# Nanobody substitutions against a DUF1902 domain-containing protein

The target is a DUF1902 domain-containing protein from Rodentibacter myodis.

Target sequence: MSVKNRLDRINPPYLVEVMYDVEDNVPSWIGTCDKLRLVTEGRTYEELQERVWEIAPEMHELQGYGKESDNIRISFIQTESHTEHQRLEM

Starting nanobody, numbered sequentially along the chain: QVQLVESGGGLVQAGGSLRLSCAASGSIGRYYFMGWYRQAPGKQRELVAAINTLGITAYADSVKGRFTLSRDNAKNTVYLQMNSLKPEDTAVYYCNVIGYGNYWGQGTQVTVSS

Co-folded model of the target and the binder:
């Protein structure tokens, strides 16, 4: 059992679901977390992660789960299908 | 570069109502949160209400059931309807795009007298 798996059992992370989307020929990475009522986007996966980290602590406190200064943990989860994977090779 | 203009504050007696407006201009993107913060004298600024571009709202427990947030996407404007106001709601109210910590307006004063 990895150290990360042990941390997940003791201090479970917020799960941010990540998807890649193209709307009006503008691609973006979209992140959502229902528990935090969070939705945001970035032009790259790294930009999306940065925006999630800017928003999540404030929503954590607003939702009454703790303080903005809490050491919250976030797991980014991306799911892709076989078809989606093949498009990324283009 | 985002510019924010708050309006609608004033003096009201306890039990009264006020409606705050926040007009945002500039480039923000398609998915973001607008939030209302408040700061009473000698206290830290706190987020009390938030709404995202999908219309999903969240409220601090201290204002749930009394404050209602709505938005007009075409105008990039957010409205905070404040009902059943209490002296504890007295503060300067600021709107901001959550996560855009460098873009604060002047705020609008809300004073609730008993």
């Amino acid at each position: 059992m990895s150290v990360k798996n042990r941390l997940d059992r003791i201090n479970p992370p917020y799960l941010v679901e990540v998807m890649y989307d193209v709307e009006d020929n503008v691609p973006s990475w979209i992140g959502t977390c229902d528990k935090l009522r969070l939705v945001t986007e970035g032009r790259t996966y790294e930009e999306l992660q940065e925006r999630v980290w800017e928003i999540a602590p404030e929503m954590h406190e607003l939702q009454g789960y703790g303080k903005e200064s809490d050491n919250i943990r976030i797991s980014f989860i991306q799911t892709e299908s076989h078809t989606e994977h093949q498009r990324l090779e283009m | 570069q985002v510019q924010l203009v708050e309006s609608g504050g004033g003096l009201v007696q306890a039990g009264g109502s006020l409606r705050l407006s926040c007009a945002a201009s500039g480039s923000i993107g398609r998915y973001y949160f607008m939030g209302w913060y408040r700061q009473a004298p000698g206290k830290q600024r706190e987020l009390v209400a938030a709404i995202n571009t999908l219309g999903i709202t969240a409220y601090a427990d201290s204002v749930k059931g009394r404050f209602t947030l709505s938005r007009d996407n075409a105008k990039n404007t957010v409205y905070l309807q404040m009902n059943s106001l209490k002296p504890e709601d007295t503060a300067v109210y600021y709107c901001n795009v959550i996560g855009y910590g460098n873009y604060w307006g002047q705020g609008t004063q809300v004073t609730v007298s008993s």

All structures and binding outcomes here are computed, and none has been checked by experiment.

## 1. A50F

A50F makes a poorer predicted binder than the starting nanobody, our first reference. Ala50 in CDR2 rests against Met59 on a target helix, whereas Phe50 finds no lasting contact. The binder's Tyr100 picks up target Glu41, Arg43 and Arg51, but that does not compensate. The ring may be too large for the space beside Met59.

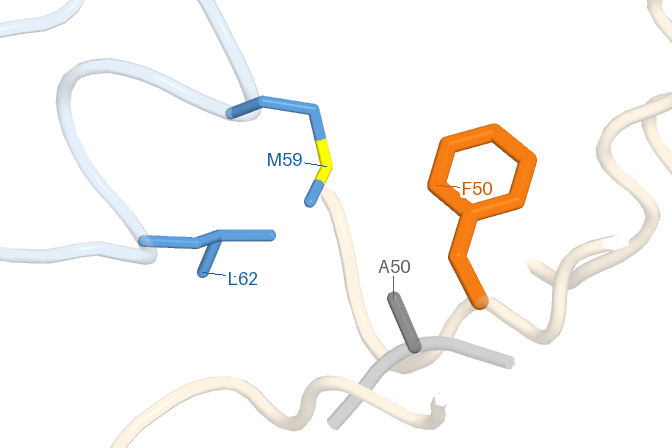
A50F near target Met59 and Leu62, with the old side chain gray, the new one orange and target residues blue. Here and below, any dashes link polar atoms that lie close in one sampled model; the text goes by what most predictions agree on, which may be fewer bonds.

## 2. A58L

With A58L, the nanobody is a much poorer predicted binder. Ala58 in CDR2 sits against the target's Leu62, and with leucine there the complex has no reliable placement. Two leucines would be a good chemical match, so size is the more likely problem.

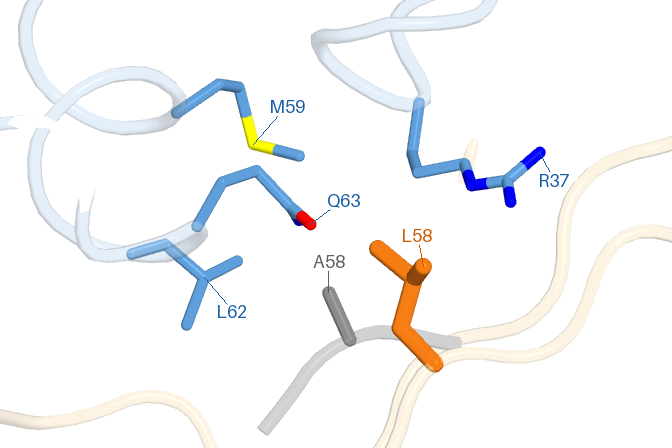
A58L with target Arg37, Met59, Leu62 and Gln63.

## 3. G99S

The G99S mutant is a poorer predicted binder. Gly99 in CDR3 only grazes target Glu54, while Ser99 grazes target Val39 in a different binding pose. Glycine allows close approaches and unusual backbone angles, and the loop may depend on either.

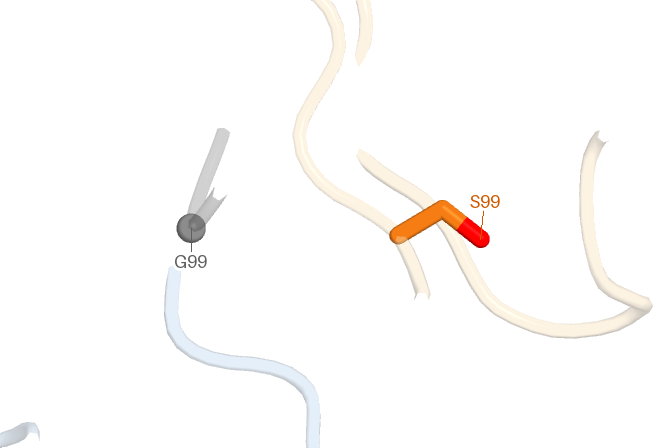
G99S with the old binder laid onto the new pose and no target residue near enough to draw.

## 4. A50N and G99A

Together, A50N and G99A give a poorer predicted binder. Asn50 trades the target's Met59 for a hydrogen bond to its Arg37, and Ala99 makes a backbone hydrogen bond to target Thr40. The nanobody shifts, gaining hydrogen bonds to target Asp21 and Gln63, but Arg30 and Tyr31 in CDR1 both lose their backbone hydrogen bonds to target Glu41. That loss may outweigh the gains, though neither substitution can be singled out.

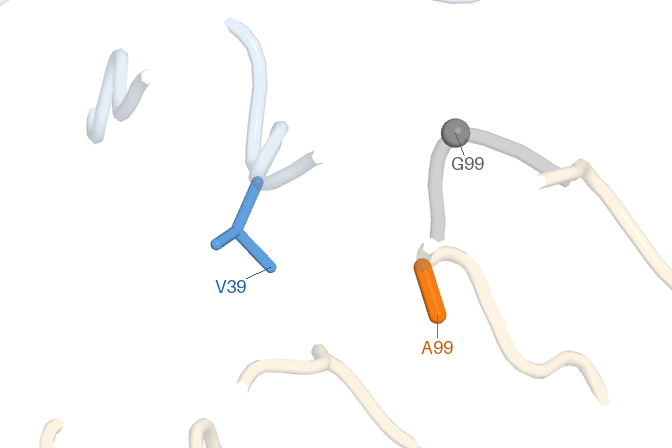
G99A near target Val39, with the old binder superposed on the new pose.

## 5. A58P

A58P yields a poorer predicted binder. Pro58 lies against target Arg37 instead of Leu62, and the pose moves. Despite new contacts elsewhere, the binder's Tyr31 leaves target Val39 and Thr40, and its Phe33 leaves target Ile55. Proline's bulk or rigidity seems to unsettle contacts well beyond CDR2.

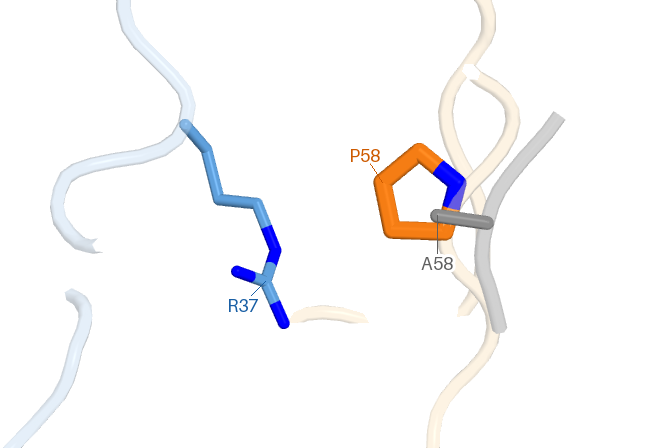
A58P beside target Arg37, with the old binder laid onto the new pose.

## 6. G99D

G99D is a far poorer predicted binder, and it cannot be placed on the target with confidence. Gly99 lies near target Glu54, with Glu58 on the same helix. An aspartate could add charge repulsion to the cost of giving up glycine.

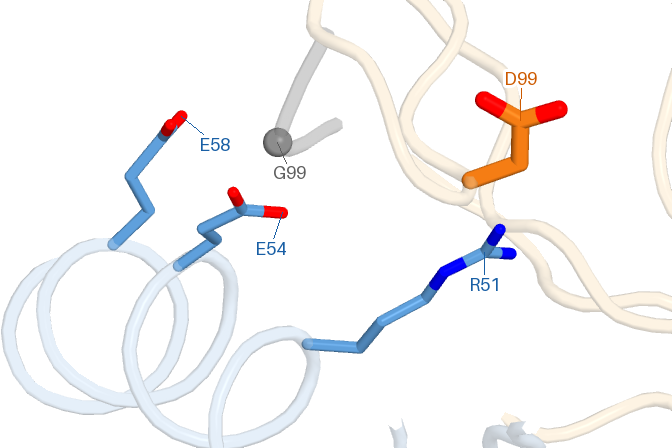
G99D laid onto the earlier pose, with target Arg51, Glu54 and Glu58.

## 7. R30Y and A58G

Combining R30Y with A58G leaves a much poorer predicted binder, again without a dependable pose. In the reference, binder Arg30 forms a salt bridge with target Glu23, which tyrosine cannot reproduce. Glycine at 58 removes the methyl group that meets target Leu62. Either loss could matter, and this mutant does not separate them.

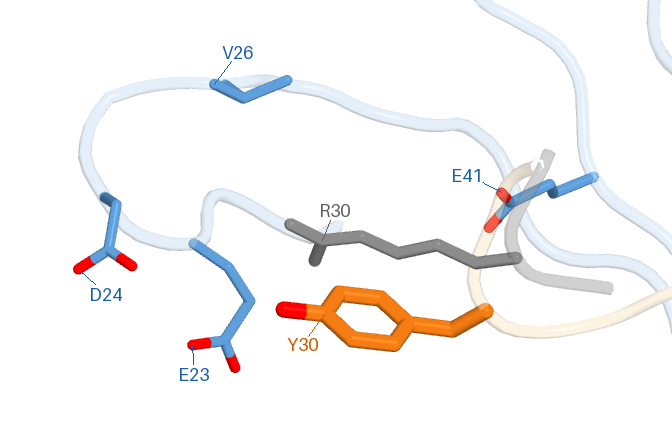
R30Y with target Glu23, Asp24, Val26 and Glu41.

## 8. A58V

Substituting A58V produces a poorer predicted binder. Val58 gives up target Leu62 and merely brushes target Val39 as the pose slides. The binder's Tyr31 loses target Thr40 and its hydrogen bond to Glu41, while its Phe33 loses target Ile55. Leucine, proline and valine have each fared worse than alanine, which suggests little spare room here.

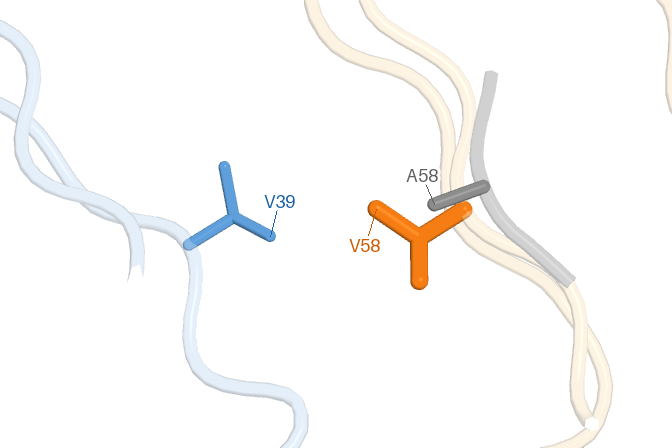
A58V near target Val39, with the old binder superposed on the new pose.

## 9. I56P

I56P is a better predicted binder and becomes the reference. Pro56 in CDR2 leans on target Arg37, just as Ile56 does, so the visible changes lie elsewhere. In CDR3, Ile98 gains target Arg51 and Glu54, and Tyr100 gains target Glu41. Meanwhile, binder Phe33 loses target Leu38, and framework Tyr37 loses its hydrogen bond to target Glu58. Proline may stiffen CDR2 in a useful shape, but the local contact does not explain the gain.

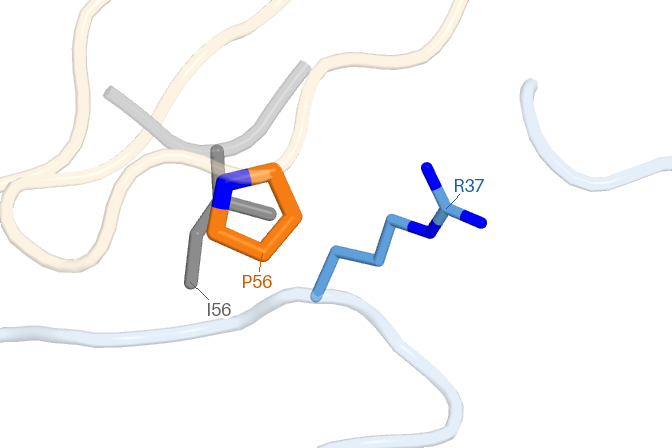
I56P beside target Arg37.

## 10. G29N and Y32V

Adding G29N and Y32V to the I56P reference makes a much poorer predicted binder. In CDR1, Asn29 touches target Glu41 more fully than glycine does, while Val32 loses the tyrosine's light contact with target Val39 and Thr40. CDR3 also suffers: Ile98 leaves target Arg51, and Asn102 loses its hydrogen bond to target Glu54. The binder's Tyr32 might support the loops, though either substitution could be responsible.

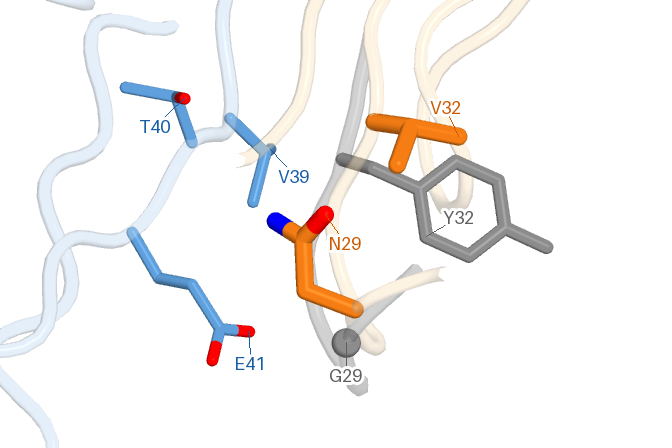
G29N and Y32V with target Val39, Thr40 and Glu41.

## 11. F33V and M34L

The pair F33V and M34L gives a far better predicted binder, and the reference now carries both along with I56P. Phe33 in CDR1 contacts target Ile55 and Met59 and shares a backbone hydrogen bond with target Val39. The smaller Val33 instead nestles against Leu38 and Met59, bridging a target strand and helix. Binder residue 34 has no lasting target contact as methionine or leucine.

The binder's Arg30 gains a hydrogen bond to target Ser28 and a salt bridge with Glu41, and its Tyr37 recovers the hydrogen bond to target Glu58. Binder Pro56 loses target Arg37, and Ile98 loses target Arg51 and Glu54. Valine may let the surfaces settle together better, but Leu34 could contribute from within the fold.

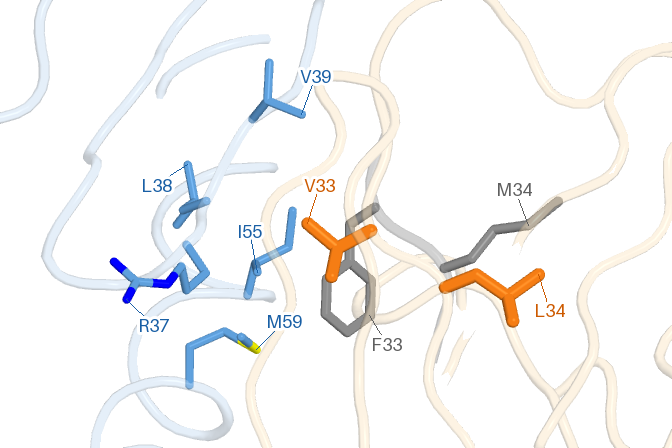
F33V and M34L with target Arg37, Leu38, Val39, Ile55 and Met59.

## 12. G29R

G29R is about as good a predicted binder as the reference, which keeps its glycine. Gly29 only skims target Glu41, whereas Arg29 forms a salt bridge with it. However, the neighboring binder Arg30 loses its own salt bridge to Glu41 and its hydrogen bond to target Ser28. One arginine appears simply to take over from the other.

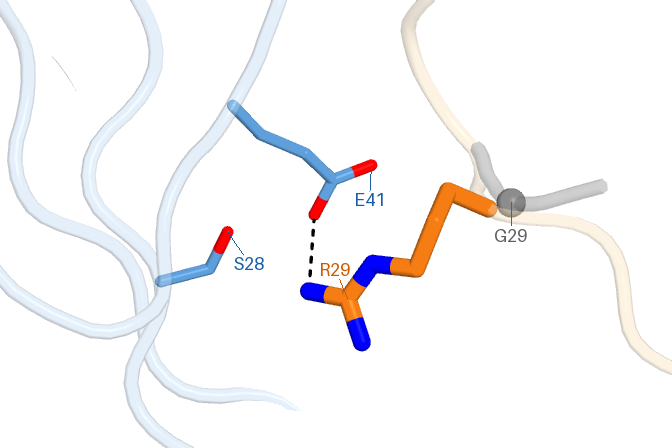
G29R with target Ser28 and Glu41.

## 13. Y31H

With Y31H, the nanobody is a comparable predicted binder, and the reference is unchanged. His31 covers the same target strand residues as Tyr31, namely Ile30, Val39, Thr40 and Glu41, although the backbone hydrogen bond to Glu41 goes. A flat ring over this patch seems to matter more than which ring it is.

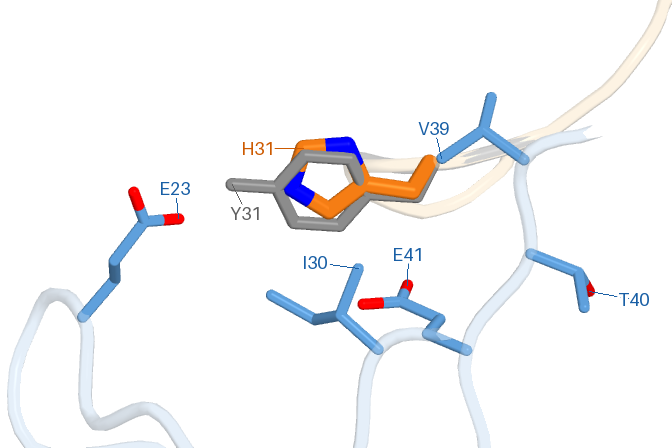
Y31H with target Glu23, Ile30, Val39, Thr40 and Glu41.

## 14. L54Y and T57D

L54Y plus T57D is a poorer predicted binder. Both CDR2 positions keep their roles: Tyr54 contacts target Val39, and Asp57 retains the backbone hydrogen bond to target Arg37, without adding a salt bridge. Binder Pro56 regains that arginine, but CDR1 weakens. Its Arg30 loses the hydrogen bond to target Ser28 and the salt bridge to Glu41, and its Tyr31 loses the hydrogen bond to Glu41. The local contacts do not show why.

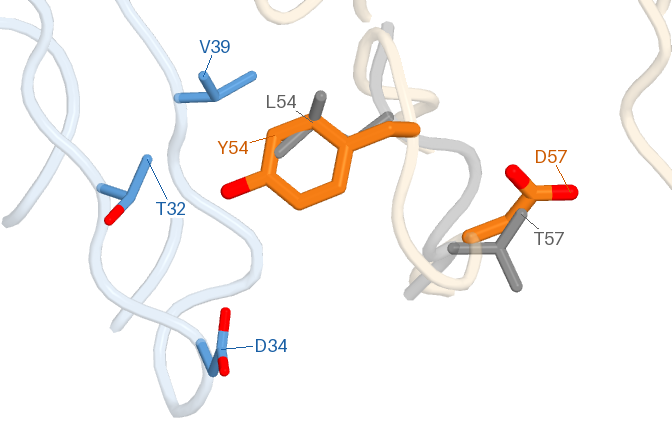
L54Y and T57D with target Thr32, Asp34 and Val39.

## 15. V33Y

V33Y turns the reference into a much poorer predicted binder. Tyr33 keeps valine's contacts with target Leu38 and Met59, adds Val39 and Ile55, and hydrogen bonds to the target backbone from Arg37 to Val39. Binder Ala58 loses target Arg37. More contacts evidently need not mean a better fit, and the ring may wedge the surfaces apart. Since Leu34 is still present, this isolates a preference for valine over tyrosine at binder position 33.

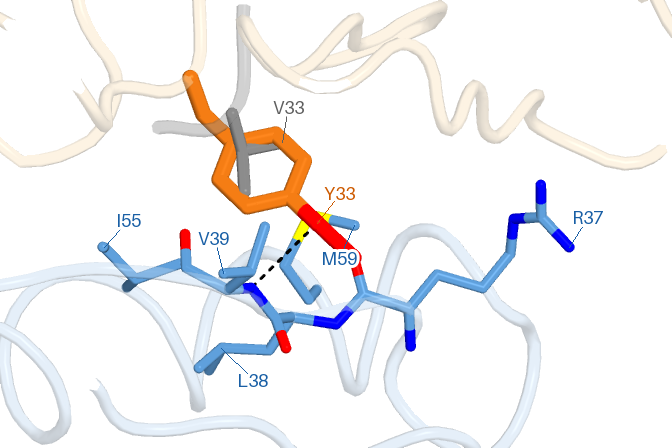
V33Y with target Arg37, Leu38, Val39, Ile55 and Met59.

## 16. Y31Q and G99Q

A far poorer predicted binder results from Y31Q with G99Q. Gln31 holds target Ile30 and Val39 but loses Thr40 and Glu41. Gln99 leaves glycine's place by the target helix for a backbone hydrogen bond to target Thr40. As the pose shifts, binder Val33 moves from target Met59 to Val39, and framework Tyr37 switches its hydrogen bond from target Glu58 to Gln63. Losing either the ring or the glycine could drive this.

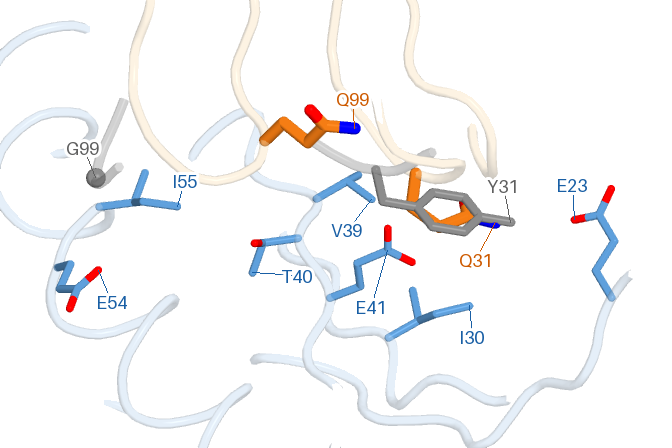
Y31Q and G99Q with target Glu23, Ile30, Val39, Thr40, Glu41, Glu54 and Ile55.

## 17. A58L and I98V

Pairing A58L with I98V makes a poorer predicted binder. Ala58 in the reference touches target Arg37, Leu62 and Gln63, and Leu58 keeps only Arg37. In CDR3, Val98 retains target Ile55 but exchanges Glu58 for Leu38 and Met59. The nanobody shifts, pulling its Tyr31 off target Val39 and Thr40 and breaking its hydrogen bond to Glu41. This resembles earlier enlargements at position 58, though the effect of Val98 alone is unknown.

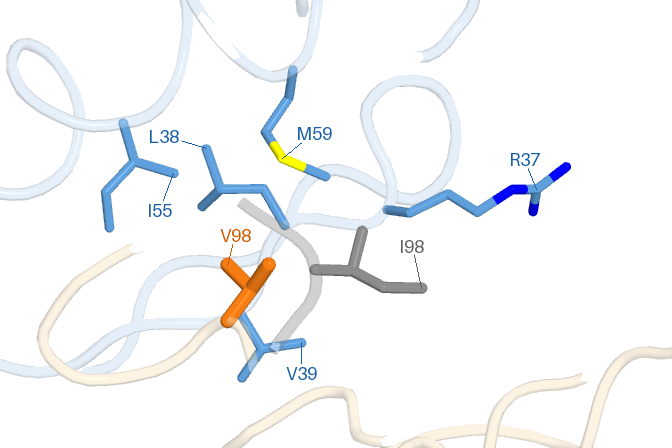
I98V with target Arg37, Leu38, Val39, Ile55 and Met59, with the old binder laid onto the new pose.

## 18. Y32R and N52D

The Y32R and N52D mutant is a much poorer predicted binder, with no trustworthy pose. In the reference, binder Tyr32 lightly touches target Val39, while Asn52 in CDR2 contacts that valine and hydrogen bonds to the backbone of target Arg37. Both substitutions put charge near a hydrophobic side chain, and aspartate also lacks asparagine's hydrogen bond donor. Either could be costly.

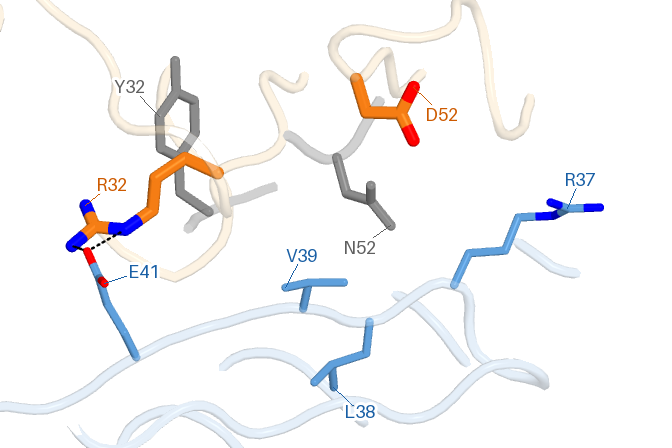
N52D and Y32R with target Arg37, Leu38, Val39 and Glu41.

## 19. N52I and G99H

N52I with G99H also gives a far poorer predicted binder. Ile52 touches target Arg37 but loses asparagine's hydrogen bond and its contact with target Val39. His99 moves from the target helix to Thr40, making a backbone hydrogen bond, and to Glu41. In the shifted pose, binder Arg30 loses its polar links to target Ser28 and Glu41. New hydrogen bonds to target Asp21 and Gln63 do not make up for this. The displacement recalls other position 99 mutants, but Ile52 may share the blame.

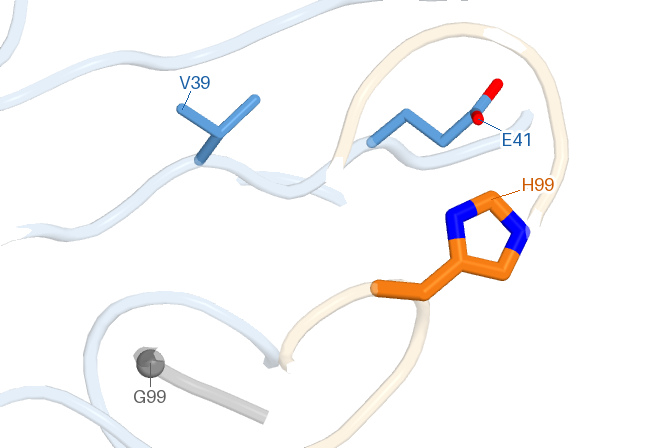
G99H near target Val39 and Glu41, with the old binder superposed on the new pose.

## What the predictions favor for this target

The best design is mutant 11, which carries F33V, M34L and I56P. It is a far better predicted binder than the starting nanobody, and its interface is modelled with confidence.

Final sequence: QVQLVESGGGLVQAGGSLRLSCAASGSIGRYYVLGWYRQAPGKQRELVAAINTLGPTAYADSVKGRFTLSRDNAKNTVYLQMNSLKPEDTAVYYCNVIGYGNYWGQGTQVTVSS

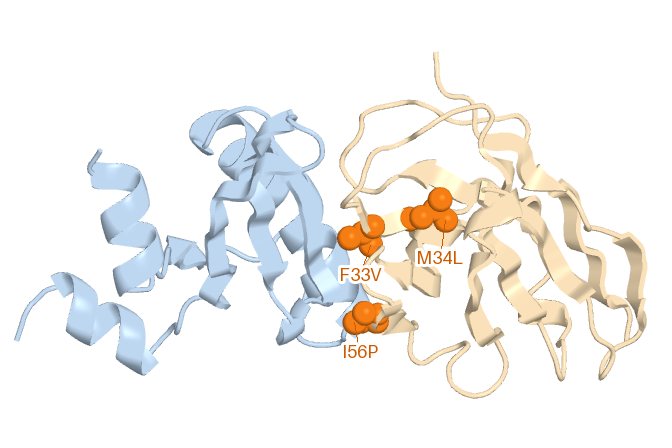
The final complex, with the target pale blue, the binder pale orange and the side chains that differ from the start as orange spheres.

Along the target's strands, the predictions favor a positive charge at binder position 30, where arginine pairs with target Glu23 and Glu41 and hydrogen bonds to Ser28. A second arginine at binder 29 adds no net benefit. Binder position 31 suits a ring, tyrosine or histidine, over target Ile30 and Val39 to Glu41. In CDR2, Asn52 and Thr57 hydrogen bond to target Arg37, Leu54 covers target Val39, and proline is preferred to isoleucine at 56.

Toward the target's helix, small side chains do best. The favored binder residues are Val33, accompanied by Leu34, against target Leu38 and Met59, Ala50 against Met59, and Ala58 against Arg37, Leu62 and Gln63. Framework Tyr37 and Leu47 hold target Glu58, with Leu47 also reaching Leu62. In CDR3, Ile98 meets target Ile55 and Glu58, Tyr100 hydrogen bonds to target Arg51, and glycine outperforms every replacement tried at 99.

The predictions argue against bulk at binder positions 33, 50 and 58, and against any side chain at 99, particularly an acidic one. Binder Tyr32 and Asn52 are also worth keeping, though they were changed only in pairs. Above all, avoid buying a new contact at the price of shifting the pose or loosening CDR1's hold around target Glu41.